The starting design was a 63-residue minibinder that lay with its first helix against a mostly helical surface of a phage tail protein from Ligilactobacillus. All structures and binding outcomes described here were computed, not measured in a laboratory.

Target sequence: MMVKINTKKLGLKKPVFVKVTVKKIKLADMMMNKLLKLGIEQDRTELLKERDSSNEDFVNNAIKMNNMEIEFADSAFDFLQKALNLSNKERDLAEDNLTFEELGNYINYVIMRIKGQSEEDIKAMMNSEVKKDKDPKKELDA

Starting binder: GPSLETQIIATKHRIVSLKFRIFGLRQKVRENGSEEYKEALAEARRQLSAALGRLKRLLEEAQ

In silico complex, binder last:
């Protein structure tokens, strides 16, 4: 099955067509698991840590967090390059054009497309999140 | 009403978006230390904590 993936946000002029092989599905699943796992332990540690730390401890923690961010970004762009068959030049362009927030939104989009969600389904899901309304009480479904 | 599976998928992707937003906001705070960015960062961290809690509840319901 071929899936059309929009690449405008990467700075590319043409969409890519991805053959959804077992390898591509595995790549998407591994990336999602990595994204969900990455930083969970760190987030808990930061929530539990005392604020009073030595200057050396503060600097060491900051370096550790920065290294995690670099690894995270590299892993995300490596995923995009492999999933969309981007050249190194195209990957460099994407790195120059995307903020972290835009990268996260685009990774979500690519994973959902590979996993079989339509453009319409993804749009509806994202619009639901943007409205920010608290869910009304569940009502009887027809 | 969205299915339980749809809610789980949406929550997982929201968690990913929030993590990337937090990374970006941390970079902006390091660059200029603006109070506006610090407040946005704190809010994004609260939203991530809430989204993780929601995912836990949804997964428990799906058992």
């Amino acid at each position: 099955m071929m899936v059309k993936i929009n690449t405008k946000k990467l700075g590319l002029k043409k969409p890519v067509f991805v053959k959804v092989t077992v390898k591509k599905i595995k790549l998407a699943d591994m990336m999602m698991n990595k994204l969900l796992k990455l930083g969970i332990e760190q987030d808990r540690t930061e929530l539990l840590k005392e604020r009073d730390s030595s200057n050396e401890d503060f600097v060491n923690n900051a370096i550790k967090m920065n290294n995690m961010e670099i690894e995270f970004a590299d892993s995300a762009f490596d995923f995009l390059q492999k999933a969309l068959n981007l050249s190194n030049k195209e990957r460099d362009l994407a790195e120059d054009n995307l903020t972290f927030e835009e990268l996260g939104n685009y990774i979500n989009y690519v994973i959902m497309r590979i996993k079989g969600q339509s453009e319409e389904d993804i749009k509806a899901m994202m619009n639901s999140e943007v409205k920010k309304d608290k869910d009304p009480k569940k009502e009887l479904d027809a | 009403g969205p299915s339980l599976e749809t809610q789980i998928i949406a929550t997982k992707h929201r968690i990913v978006s929030l993590k990337f937003r937090i990374f970006g906001l941390r970079q902006k705070v390091r660059e200029n230390g603006s109070e506006e960015y610090k407040e946005a960062l704190a809010e994004a961290r609260r939203q991530l904590s809430a989204a993780l809690g929601r995912l836990k509840r949804l997964l428990e319901e799906a058992q």

At the centre of the interface, binder V16, F20 and F23 met a hydrophobic patch that included target M32, L35, F72 and F100. Binder H13 nestled against target M32, I111 and M112 and hydrogen-bonded to N108. Around this core, binder R21 formed a salt bridge with target E101, and binder R26 and R30 with target E69. From the second helix, binder R45 reached target E46.

## Round 1: Y37→D

When Y37→D was assessed, the binder was predicted to outperform the starting design. Neither side chain at this second-helix position kept up any contact with the target. Binder F23 newly touched target L38, but the contacts offered no direct explanation for the gain. The variant became the baseline, the design on which further mutations were made.

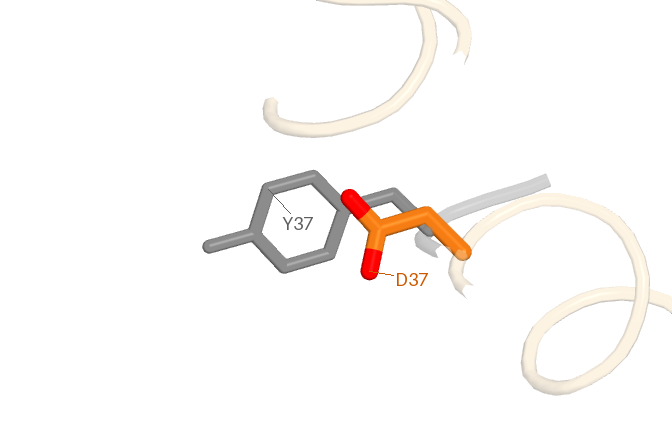
The Y37→D site, with the old side chain in gray and the new in orange; target residues, blue in other close-ups, are too distant to appear. These views use one predicted model apiece and draw its polar contacts as dashes; only those that persist from model to model count as bonds in the text.

## Round 2: I22→Q and F23→W

Together, I22→Q and F23→W appeared to impair predicted binding. On the first helix, I22 had only grazed target Q42, whereas Q22 hydrogen-bonded to target D43. W23 retained target E69 and F72 but exchanged L38 and F100 for M68. The larger ring may have fitted poorly, although neither mutation was tested alone. Both were dropped.

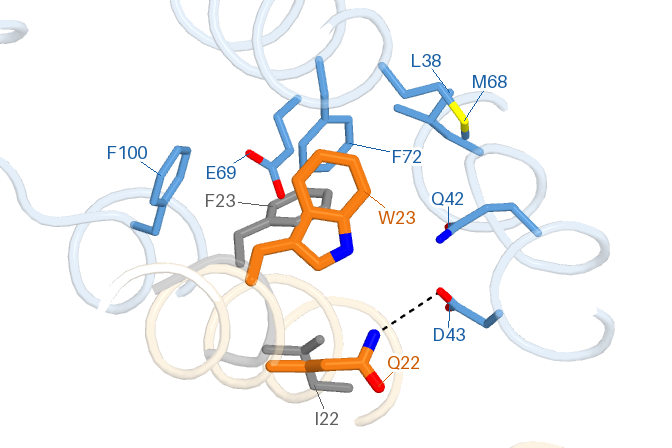
I22→Q and F23→W beside target L38, Q42, D43, M68, F72 and F100.

## Round 3: F20→W

F20→W probably left the binder holding the target far less tightly, according to the prediction. Like phenylalanine, tryptophan lay against target L35, F100, L103 and G104, and it added a hydrogen bond to the F100 backbone. However, binder S17 and K19 lost their respective hydrogen bonds to target N105 and L35, suggesting that the bulky indole displaced the helix. F20 stayed.

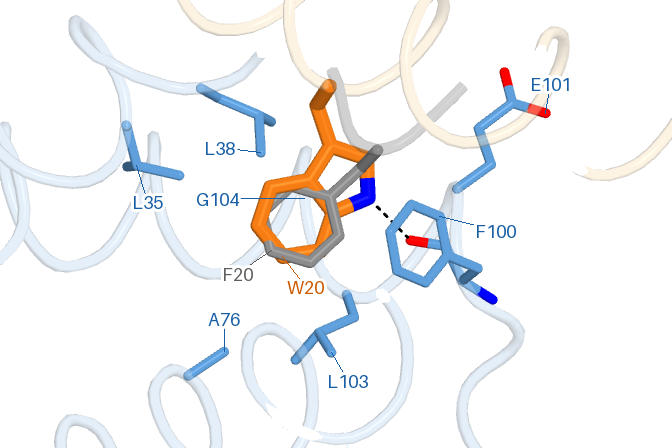
F20→W among target L35, F100, L103 and G104.

## Round 4: F20→E

In summary, F20→E was a large predicted setback. The variant could not be placed reliably on the target, so its contacts were unknown. Burying a carboxylate where the ring had met target L35, F100 and L103 would presumably have stripped it of water without supplying a countercharge. The baseline stood.

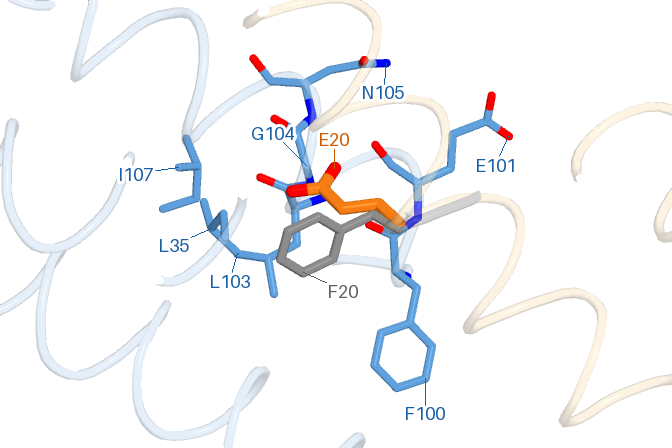
F20→E, overlaid on the earlier design's pose, with target L35, F100, L103 and G104.

## Round 5: R45→Q

Carrying R45→Q, the design was expected to bind much as the baseline did. The second-helix salt bridge to target E46 gave way to a glancing touch, which implied that this ion pair contributed little, as is common for pairs open to water. The mutation was not retained.

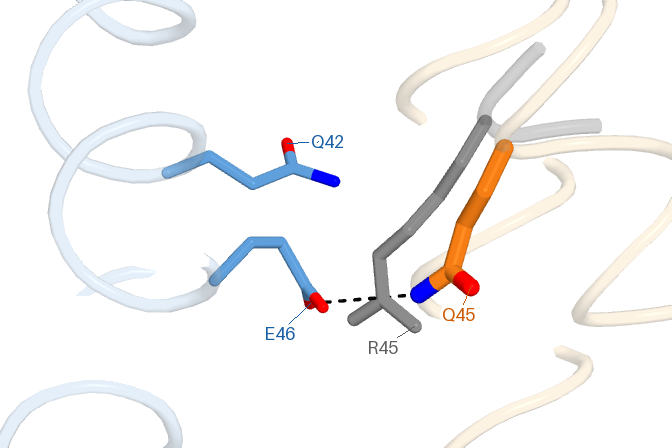
R45→Q near target Q42 and E46.

## Round 6: K12→R

Assessed with K12→R, the modelled binder performed like the baseline. Both side chains rested on target L36 from the first helix, probably because each offers an aliphatic stalk beneath its positive charge. K12 remained.

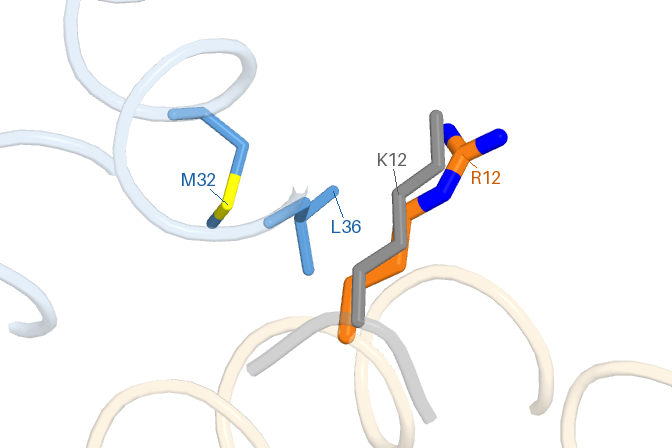
K12→R alongside target M32 and L36.

## Round 7: I9→H and K19→R

The pair I9→H and K19→R appeared to impair computed binding severely. Early in the first helix, H9 lost the hydrophobic contact that I9 had made with target M125. K19 had hydrogen-bonded to the backbone of target L35 and L36; R19 instead bonded to that of G39 and formed a salt bridge with D43. Binder F23 also parted from target L38. Lost packing or arginine's bulk could have been responsible, but the effects could not be separated. Neither mutation was kept.

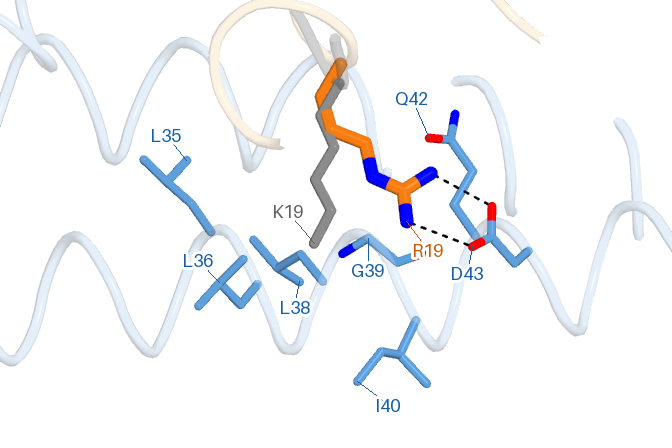
K19→R with target L35, L36, G39 and D43.

## Round 8: F23→R

In the model, F23→R probably left the binder far more loosely bound. F23 had covered target L38, E69, F72 and F100, whereas the variant found no dependable binding position. Despite the nearby negative charge of E69, the site seemed to prefer a nonpolar ring, and F23 was retained.

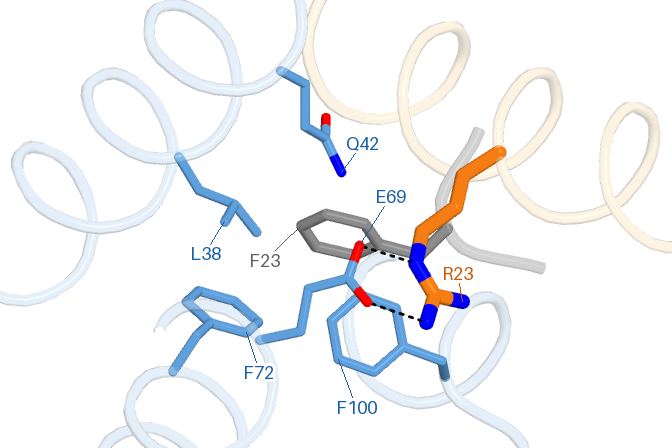
F23→R with target L38, E69, F72 and F100.

## Round 9: I15→Y and F20→K

I15→Y with F20→K amounted to a major predicted setback. On the first helix, I15 had leaned on target L36 and F20 had occupied the hydrophobic pocket, but the variant's placement was too uncertain to interpret. A charge at position 20 was the likely cause, given the glutamate result, although Y15 may have contributed. Both were discarded.

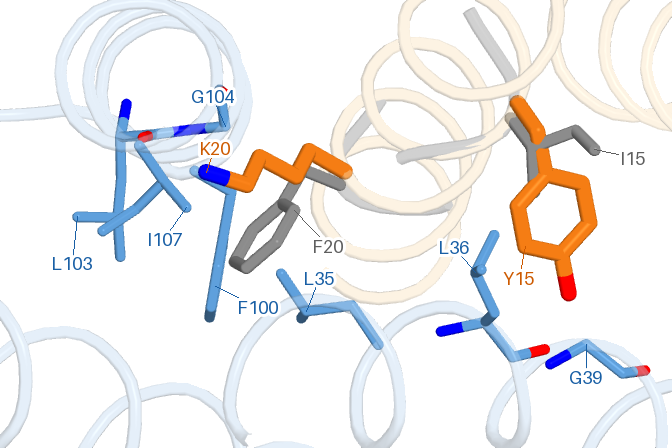
I15→Y and F20→K, superimposed on the earlier design's pose, with target L35, L36, F100 and L103.

## Round 10: F20→V

With F20→V, the design was predicted to be a weaker binder than the baseline. Valine touched target E101 and G104 but no longer reached L35, F100 or L103. Contacts shifted elsewhere too: binder S17 lost target N105, while binder R26 gained target Q42 and D43. Hydrophobicity was apparently insufficient without the length to fill the pocket, and the baseline was unchanged.

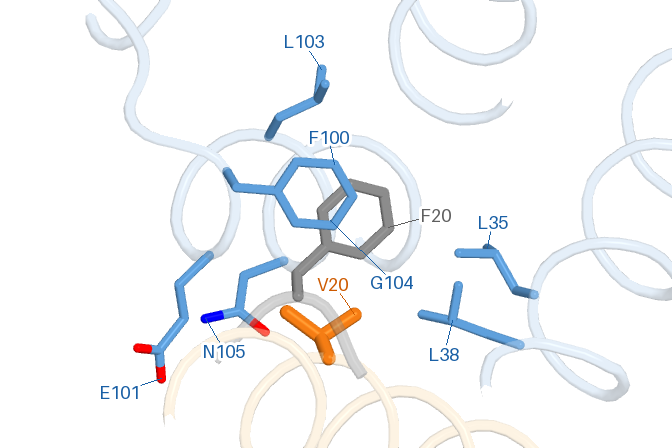
F20→V facing target L35, F100, E101, L103 and G104.

## Round 11: R14→P

On assessment of R14→P, the binder was computed to underperform the baseline. R14 had lain against target E129 and paired with D133, whereas proline made no lasting contact, and binder A10 lost target M125. Because proline lacks a backbone amide hydrogen, it may also have disturbed the first helix. R14 was kept.

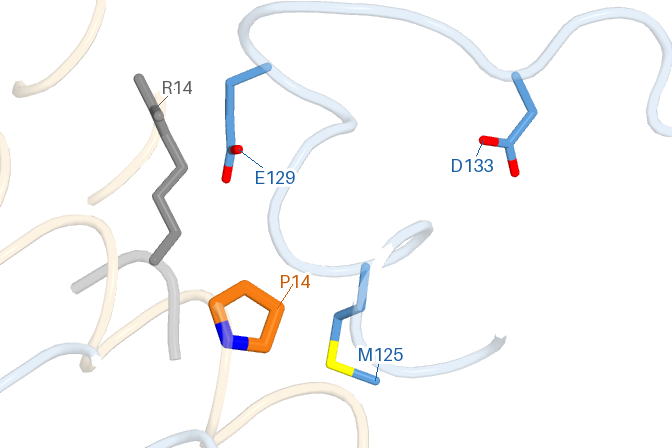
R14→P near target M125, E129 and D133.

## Round 12: I22→V and R26→T

Combining I22→V and R26→T appeared to weaken modelled binding. V22 lost the faint contact with target Q42. R26 had rested on target M65 and formed a salt bridge with E69, while T26 merely brushed Q42 and E69. The shorter, uncharged threonine plausibly explained the decline, but it was not tested alone. The pair was set aside.

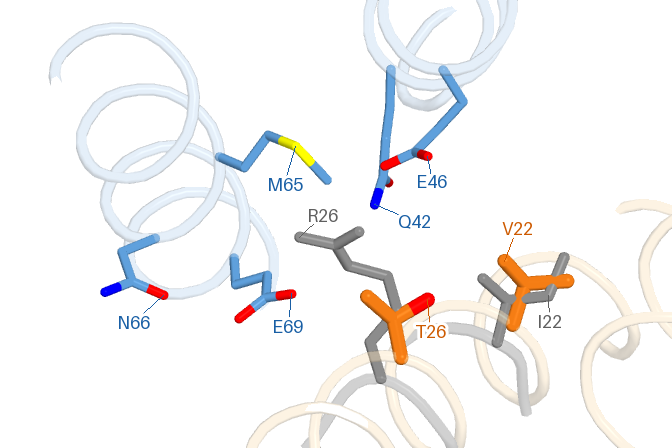
I22→V and R26→T beside target Q42, M65 and E69.

## Round 13: V16→E

By prediction, V16→E probably left the binder attached much less tightly. In the middle of the first helix, valine had fitted against target M32, L35 and N108; with glutamate, no convincing arrangement emerged. This largely nonpolar site presumably could not accommodate a charge, and V16 stayed.

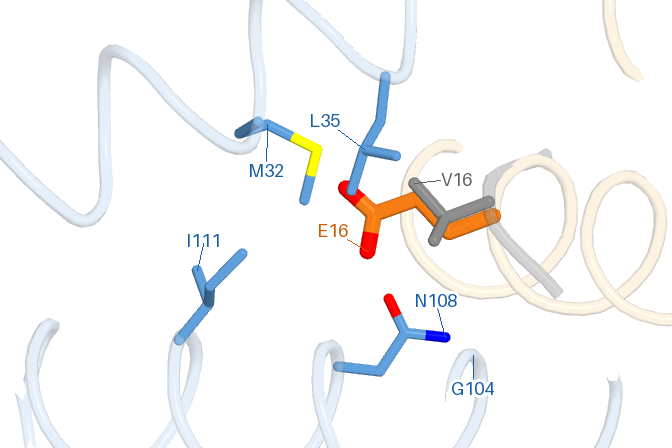
V16→E, placed on the earlier design's pose, among target M32, L35 and N108.

## Round 14: F20→Y

Overall, F20→Y was a predicted improvement. Tyrosine preserved the contacts with target L35, F100, L103 and G104, extended to F72, A76 and I107, and hydrogen-bonded to the F72 backbone. The pocket thus seemed to suit an uncharged ring slimmer than tryptophan's, with a backbone partner available for the hydroxyl. Y20 joined D37 in the baseline.

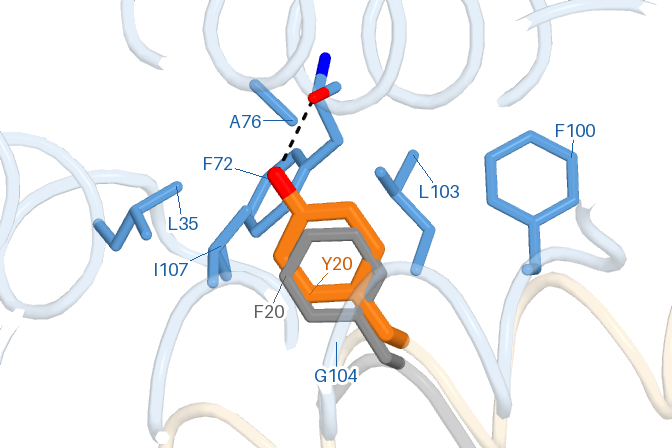
F20→Y surrounded by target L35, F72, A76, F100, L103 and I107.

## Round 15: F23→P

Bearing F23→P, the design was expected to be a weaker binder than the new baseline. Proline kept target E69 and F100 but gave up M65, M68 and F72, which F23 had reached in that design. Reduced hydrophobic coverage and strain in the helix were both plausible causes. The mutation was not adopted.

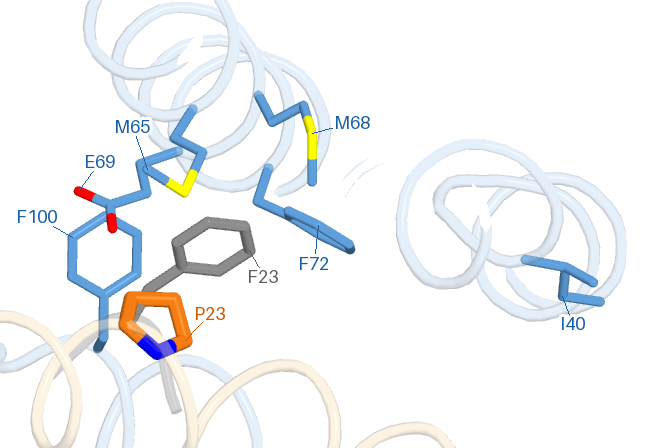
F23→P with target M65, M68, E69, F72 and F100.

## Round 16: K19→A and R45→Y

When K19→A and R45→Y were assessed together, the binder was predicted to outperform the baseline. A19 gave up lysine's hydrogen bonds to the backbone of target L35, L36 and L38 and its contact with F72. It instead sat against L38 and bonded to target Q42 through its own backbone. On the second helix, R45 had by then no stable contact, whereas Y45 lay on target Q42 and E46. Binder I22 also settled against Q42, and binder R21 gained a salt bridge with target D133. A small side chain and a broad ring may have allowed a closer fit around Q42, though neither could be credited separately. Both were carried forward.

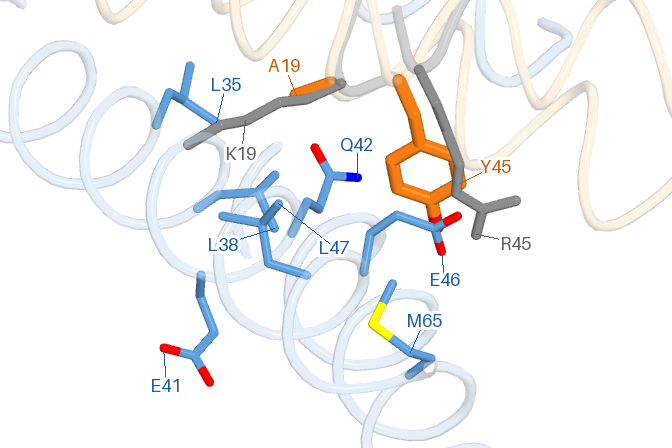
K19→A and R45→Y with target L35, L38, Q42 and E46.

## The resulting design

The best design overall combined Y37→D, F20→Y, K19→A and R45→Y. It was predicted to bind far better than the starting design, and its interface was modelled with confidence.

Final binder: GPSLETQIIATKHRIVSLAYRIFGLRQKVRENGSEEDKEALAEAYRQLSAALGRLKRLLEEAQ

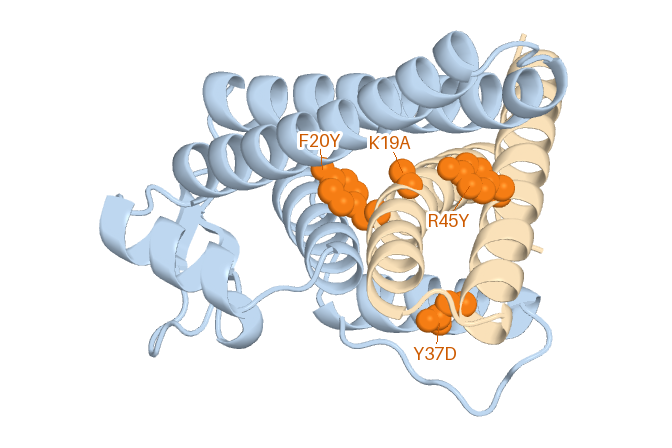
The final complex, with the target in pale blue, the binder in pale orange and side chains that differ from the start as orange spheres.

The predictions favored an uncharged core at binder positions 16, 20 and 23. Position 20 did best with tyrosine, which filled the pocket lined by target L35, F100 and L103 and bonded to the F72 backbone. Phenylalanine came next, while valine seemed too small and tryptophan too large. Compact valine suited position 16, and no variant at position 23 matched phenylalanine. Every design that placed a charge at one of these positions fared far worse.

Around the core, the favored designs kept binder R14 and R26 opposite the acidic target residues E129, D133 and E69. Binder H13 and S17 supplied hydrogen bonds to target N108 and N105, although their importance was untested. Position 12 accepted lysine or arginine, and alanine at 19 was favored in combination with tyrosine at 45. Aspartate at 37 helped for reasons the contacts did not reveal. The predictions argued against proline in the first helix, and against pursuing new hydrogen bonds or salt bridges at the expense of a well-fitted hydrophobic core.